# Nanobody mutations at the interface with an Actinomycetota VOC family protein

Target, a VOC family protein from Actinomycetota: MAIHHLQLWVPDLVRAEESWGWLLDRLGFTLARRWDDGLVWRKDGTGIVIEASPDMVPGMLHSRLRPGLNHVAFHVDGPDEVAAIVLEAADHGWAALPGDDRHPLPSDTSVAYLEDRDGFEVELIAPTDG

Starting nanobody, numbered sequentially along the chain: QVQLQESGGGLVQAGGSLRLSCAASGRTFSKYVMGWFRKAPGKEREFVAAISPDGVKKYYADSVKGRFAFSRDNAKNTVYLQMNSLKPEDTAVYYCVAVVVLSSALAGKEPLFYWGQGTQVTVSS

Predicted structure:
Amino acid sequence: MAIHHLQLWVPDLVRAEESWGWLLDRLGFTLARRWDDGLVWRKDGTGIVIEASPDMVPGMLHSRLRPGLNHVAFHVDGPDEVAAIVLEAADHGWAALPGDDRHPLPSDTSVAYLEDRDGFEVELIAPTDG
Amino acid sequence: QVQLQESGGGLVQAGGSLRLSCAASGRTFSKYVMGWFRKAPGKEREFVAAISPDGVKKYYADSVKGRFAFSRDNAKNTVYLQMNSLKPEDTAVYYCVAVVVLSSALAGKEPLFYWGQGTQVTVSS
């Protein structure tokens, strides 16, 4: 396990819990901690922290087109599960992004991309035989 | 290219049943995850159900679980949605969808989704 956790600051914790919370649960993460400004989900020792920090610069919106976080990728067991998650996610604040050829992909993988209402992008990646 | 055509919609009383069909044209129908969405007036389009290419894994929205049953017949390039115990809140246009998941061997040139034209389901109280 190389990464202990990622910490993502969001403008609205309730909205983020609806989108990120659903996705992380669907991917097998478990809600591990809750406090006034944040939540942590964990799977296999890795944490994803969602926080509406009072230290956040007011009025600034996330953009994956600025230097910083472009996207987060998660393992999925197979291509049919990727497709199912993409369809389900539409009800939980995620929109499917069209594929593009700007990103190199590993051999023998299947991918889909989702964007939430705050502009965070998630990649779902699975082996093609899966 | 895949083209999808829904049928089987109509008017039914609450508690009744309908069976929706979605016929696909295309030589790789059996390789797609298939799904149903619905759109009611004044509401966003919502997920109803999905089915794996071999028909073994099925996924349902909580609002329809236990009442709807999704199946596919790959020999006929057709999927079916059996809708039982229908409620007025099930009233919507129902859309069939086929999902294309990008592979590392392909450029991202295919659409992620192929959509049908929709079929109206109206459930009267």

All structures were computed, and every effect on binding was judged from those models rather than measured.

## CDR3 and CDR2 along the target helix

The first mutant carried V99R in CDR3, where the valine lay against A83 and L87 of a target helix. It underperformed the starting design by a wide margin in silico and was dropped. No reliable binding pose emerged, probably because a long, charged side chain suited this nonpolar patch poorly.

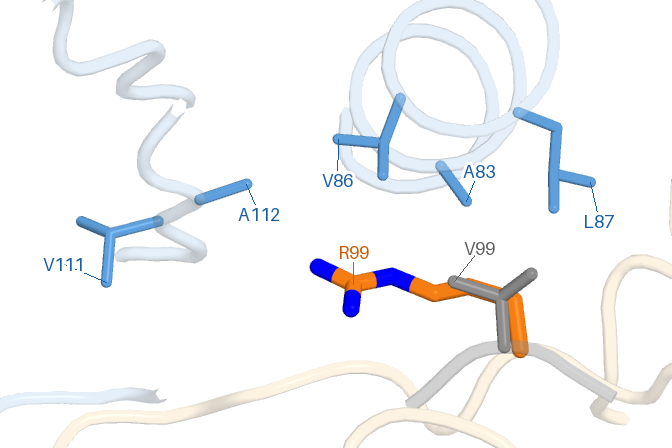
V99R near target A83, V86 and L87, with the old side chain in gray, the new one in orange and target residues in blue. Only one of the repeated predictions is pictured each time, with dashes for its possible hydrogen bonds; some don't hold up in repeat predictions, and the text doesn't count them.

V101F replaced a CDR3 valine that contacted target V82, A83 and S110. The mutation was predicted to be advantageous, and this mutant became the parent. The phenylalanine only grazed target V111, and binder L112 lost its contact with target A96, so the contacts did not explain the gain.

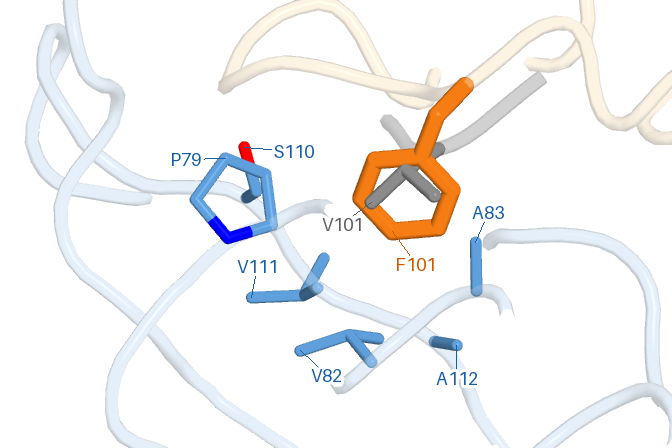
V101F with target P79, V82, A83, S110 and V111.

In CDR2, P53S changed a proline that rested on target D80. The mutant outperformed the parent in silico and replaced it. S53 hydrogen-bonded to D80 through both backbone and side chain, although binder D54 now lay near that like charge. Serine offers a backbone NH and a hydroxyl, both absent from proline, which likely made it a better partner for the carboxylate.

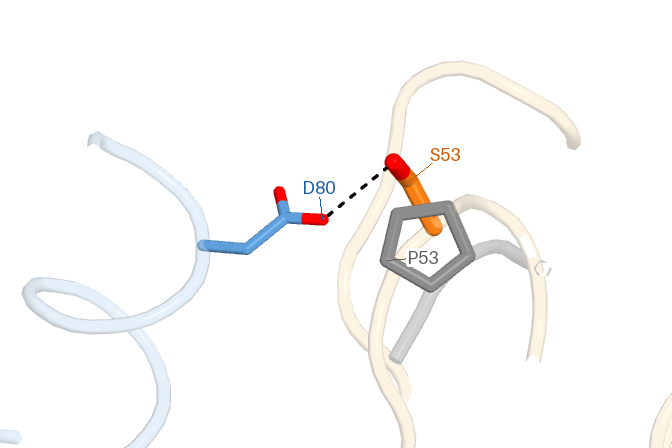
P53S beside target D80.

S53V, Y59A, V99I and S104Y were introduced together. In the parent, S53 bonded to target D80, Y59 to target E81 while also touching A84, and S104 to target T109; V99 covered target A83 and L87. The combination was predicted to be severely damaging and was discarded. It gave no dependable pose. Removing the hydroxyls that faced the acidic residues may have contributed, but no single mutation could be blamed.

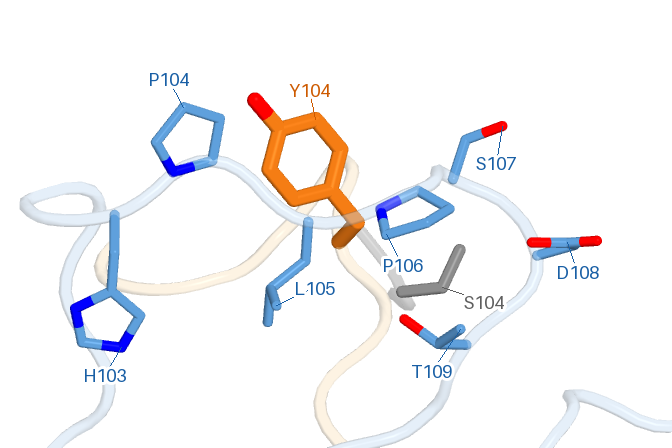
S104Y with the target segment from H103 to T109.

F101I altered a phenylalanine that had no persistent target contact in this parent. The change was predicted to be tolerated, with no clear gain, and F101 was retained. Isoleucine packed against target V82, A83 and S110, as valine had, suggesting that these contacts alone did not decide the outcome.

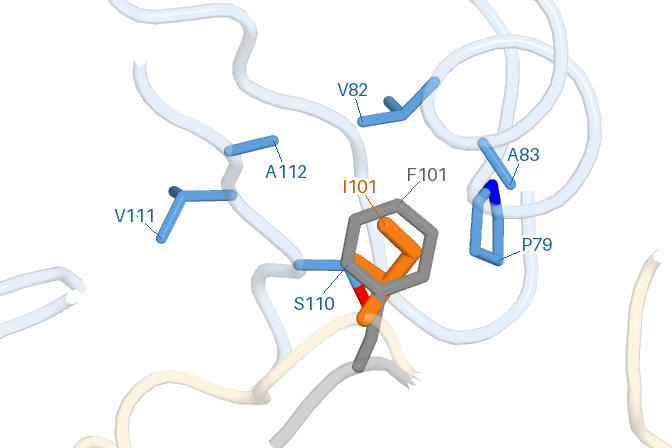
F101I with target V82, A83, S110 and neighboring residues.

F113E, late in CDR3, removed a ring that lay over target V86, L87 and A96. This mutant underperformed in silico and was not kept. The glutamate merely brushed V86 and L87, and presumably could not replace the hydrophobic cover that the ring had provided.

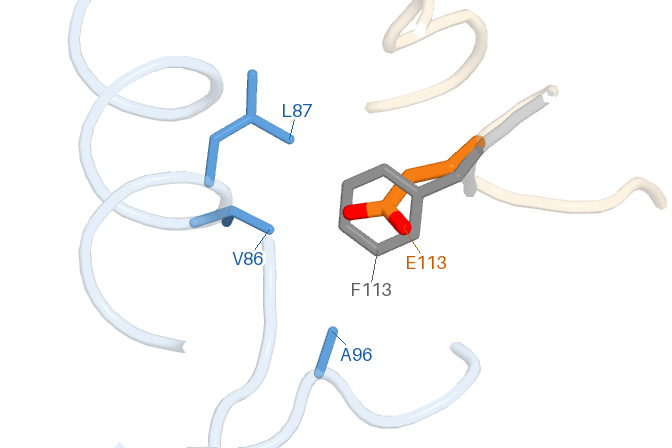
F113E with target V86, L87 and A96.

## The CDR3 loop and the target loop and strand

The next mutant combined K57R in CDR2 with A105S, G108T and E110G in CDR3. K57 had lightly touched target E81 and G108 had skimmed target G99, while A105 and E110 made no lasting contact. The set was predicted to be advantageous, and all four mutations passed into the new parent.

The pose shifted. R57 formed a salt bridge with target E81. T108 paired its backbone with that of target D100, packed against target P104 and L105, and hydrogen-bonded to target Y113. G110 grazed target V111 and Y113, while S105 stayed free. Binder K109 gained a backbone pairing with target G99, and F101 settled against target P79 and S110. Both the charge pair and the closer fit of CDR3 may have helped, but their contributions could not be separated.

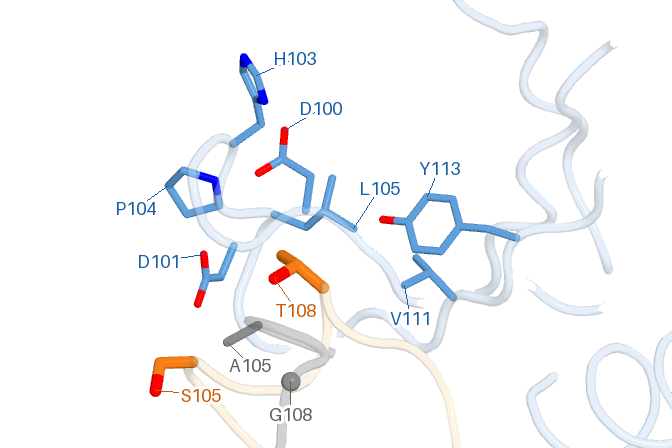
G108T and A105S, with the old binder laid onto the new pose, near target D100, P104, L105, V111 and Y113.

L106S changed a CDR3 leucine with no stable target contact. The mutant performed about as well as the parent in silico and was not adopted. Serine likewise made no steady contact. The bond from T108 to target Y113 and a salt bridge from K109 to target D101 both disappeared, suggesting that neither was essential.

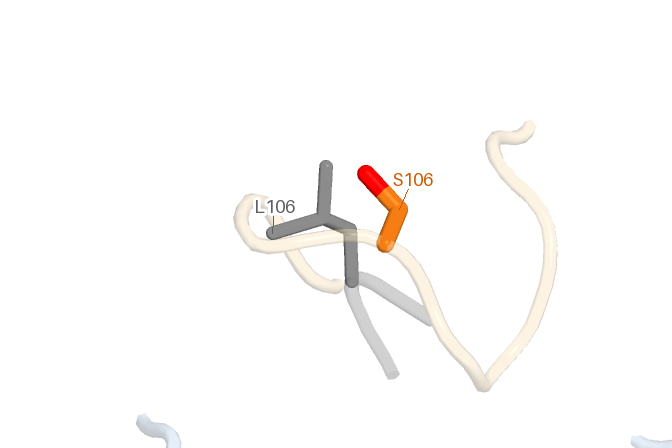
L106S, with no target residue close enough to be drawn.

## Contacts spanning the helix, loop and strand

V33L in CDR1 was combined with S52H, F101T and A107F. V33 had contacted target D80 and A83, S52 had touched D80, and F101 had covered target P79, V82, A83 and S110; A107 had only skirted target T109 and V111. Predicted to be highly damaging, the set was rejected. No convincing pose was found. Larger residues at 33 and 52 may have crowded the helix, though the other mutations could also have been responsible.

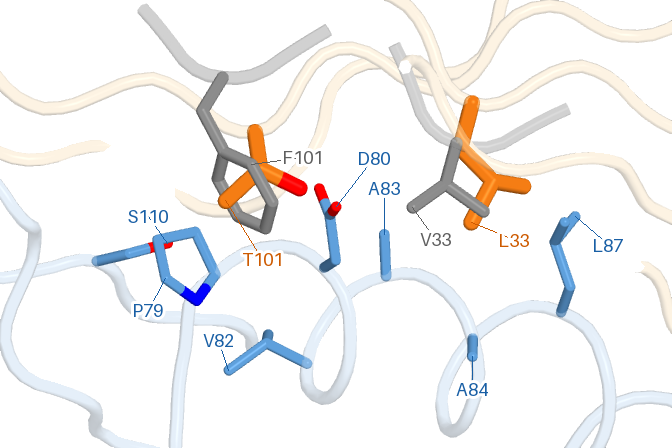
V33L and F101T with target P79, D80, V82, A83 and S110.

Another mutant carried V33K, S53K, G110Y and P111E. The original residues met, respectively, target D80 and A83, target D80, the edges of target V111 and Y113, and target A112. It fell far short of the parent in silico and was set aside. The model could not place it with any certainty. Lysines near acidic D80 might seem complementary, but any benefit was apparently outweighed by added bulk, lost hydrogen bonding or altered CDR3 shape.

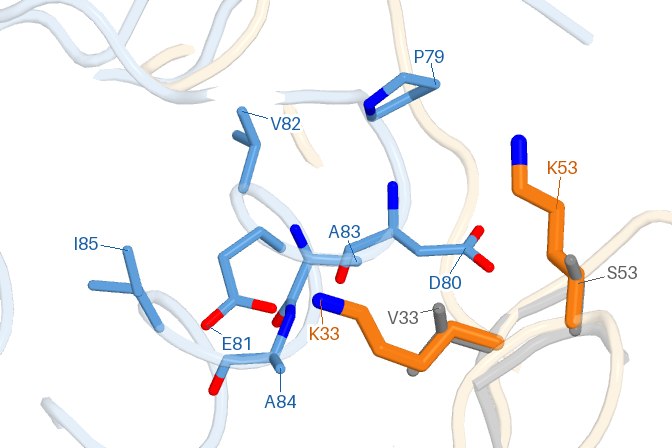
V33K and S53K, with the mutant laid onto the earlier design's pose, near target D80, E81, A83 and A84.

V33I, Y59I, K109R and P111V were then applied together. V33 had lain on target D80 and A83, Y59 on target E81, A84 and E88, K109 on target G99 and D101, and P111 on target A112. The prediction was again one of severe damage, and the parent stood. No trustworthy pose resulted. Although some of these mutations were conservative, the set removed the tyrosine's hydrogen-bonding group and a proline that may have shaped CDR3.

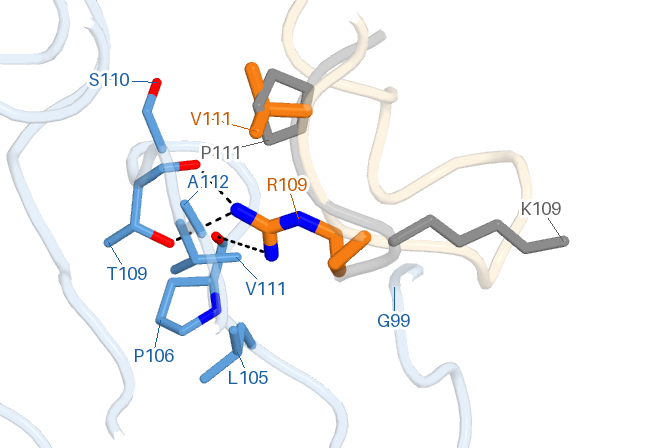
K109R and P111V with target G99, L105, V111 and A112.

S53A, F101V, S105G and T108L formed the next set. S53 had bonded to target D80, F101 had spanned target P79, V82, A83 and S110, and T108 had engaged target D100, P104, L105 and Y113; S105 had no steady partner. The mutant strongly underperformed in silico and was abandoned. A53 kept only the backbone bond to D80, V101 missed P79, and L108 barely reached target G99. Binder S104 gained bonds to target P106 and T109, while K109 lost its salt bridge. Weaker anchoring at both helix and loop was a plausible cause.

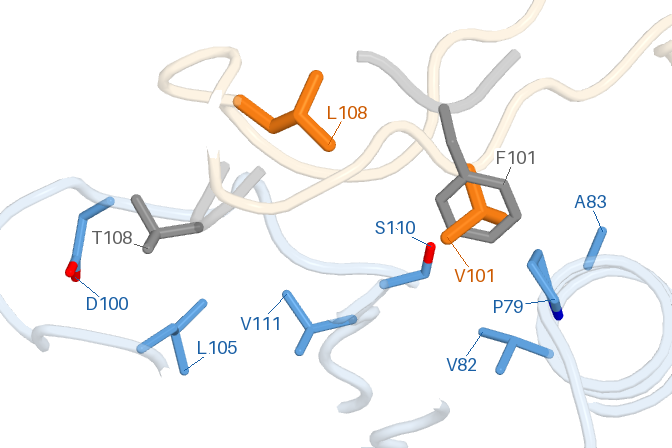
F101V and T108L with target P79, V82, A83, D100, L105 and S110.

## Individual CDR and framework-facing positions

T108N exchanged the threonine that contacted target D100, P104, L105 and Y113. It was predicted to be tolerated but offered no advantage, so threonine stayed. Asparagine hydrogen-bonded to the backbone of target D100 and H103 and kept the L105 and Y113 contacts. Either small polar residue therefore seemed able to hold this loop.

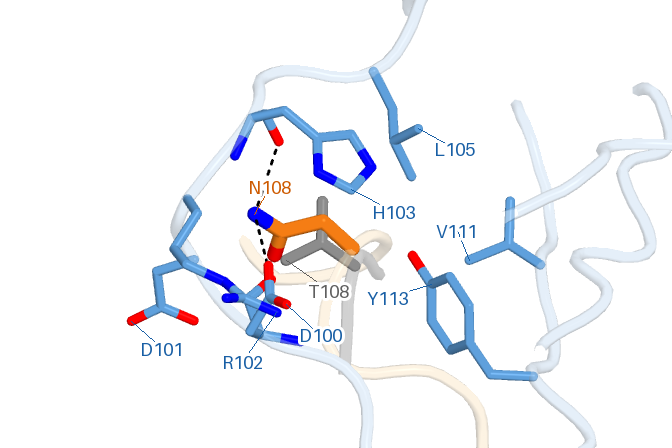
T108N with target D100, H103, L105 and Y113.

V56G removed a CDR2 side chain that made no consistent target contact. In silico, the mutant was about level with the parent, which was kept. Glycine also made none, consistent with a position outside the interface.

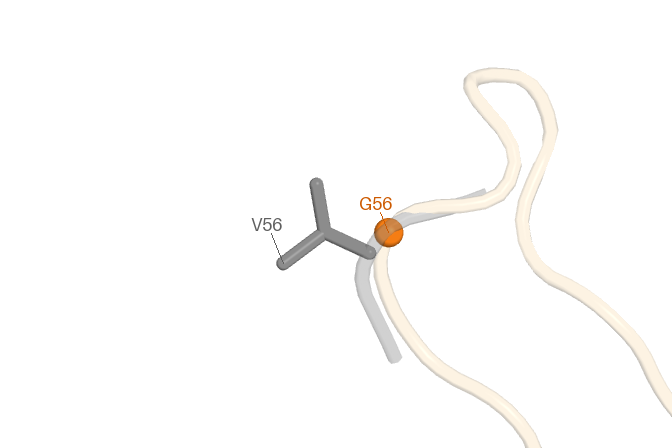
V56G, with no target residue near enough to be shown.

F101E replaced the ring lying on target P79, V82, A83 and S110. The mutation was predicted to be damaging and was not carried forward. Glutamate found no stable partner, and binder T108 lost its contacts with target L105 and Y113. A carboxylate was probably a poor match for this largely nonpolar patch near the acidic end of the helix.

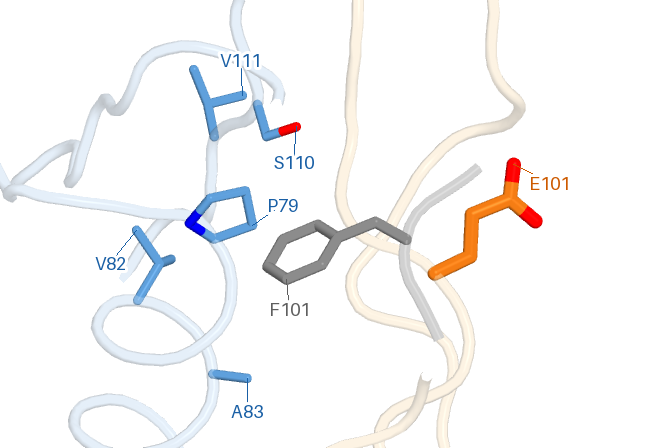
F101E with target P79, V82, A83 and S110.

V97F enlarged a valine at the base of CDR3 that touched target L87. This mutant greatly underperformed in silico and was discarded. F97 still contacted L87, but binder F113 no longer did. The T108 bond to target Y113 and the K109 salt bridge were also lost, while binder S104 gained a contact with target D108. The larger ring likely displaced F113 and disturbed the packing around L87.

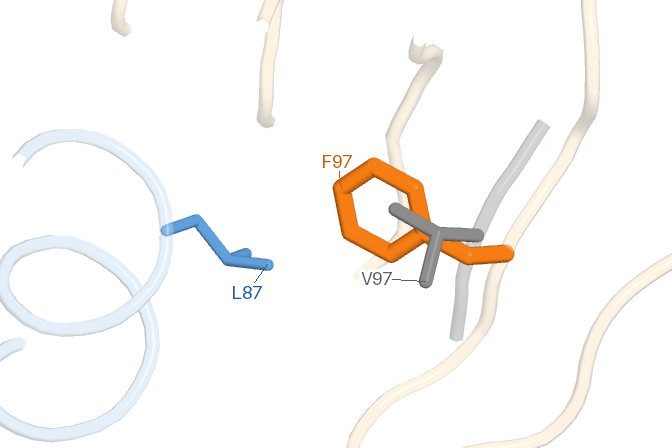
V97F beside target L87.

## The whole interface

The best design carried P53S, K57R, V101F, A105S, G108T and E110G. It far outperformed the starting nanobody in silico, and its interface was predicted with confidence.

Its sequence was: QVQLQESGGGLVQAGGSLRLSCAASGRTFSKYVMGWFRKAPGKEREFVAAISSDGVRKYYADSVKGRFAFSRDNAKNTVYLQMNSLKPEDTAVYYCVAVVFLSSSLATKGPLFYWGQGTQVTVSS

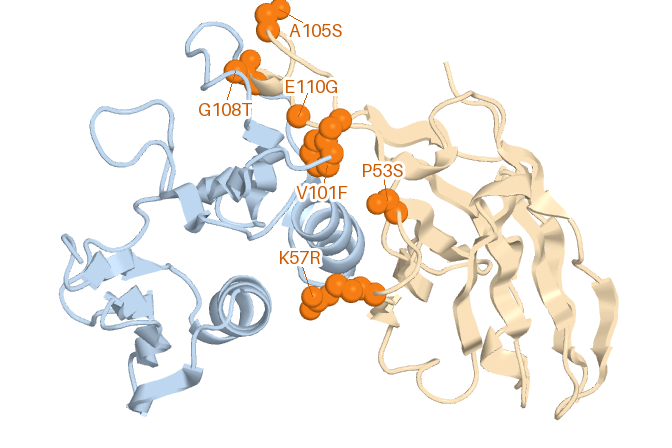
The complete complex, with the target in pale blue, the binder in pale orange and side chains that differ from the start as orange spheres.

The predictions favored a hydrophobic surface over the target helix around A83, V86, L87 and A90, supplied by binder V33, F37, F47, V97, V99 and F113. Phenylalanine or isoleucine suited binder position 101, beside target V82 and A83. At the acidic end of the helix, serine at binder position 53 was favored opposite target D80, and R57 and Y59 met target E81, although neither was tested alone. Binder T108 and K109 held the target loop largely through backbone bonds, and asparagine served about equally well at 108. Binder positions 56 and 106 accepted smaller residues.

The models disfavored arginine at binder position 99, glutamate at 101 or 113, and a bulky ring at 97. Every combination that altered V33, S53 or Y59 also fared badly, which argued for preserving those residues without showing which mattered most.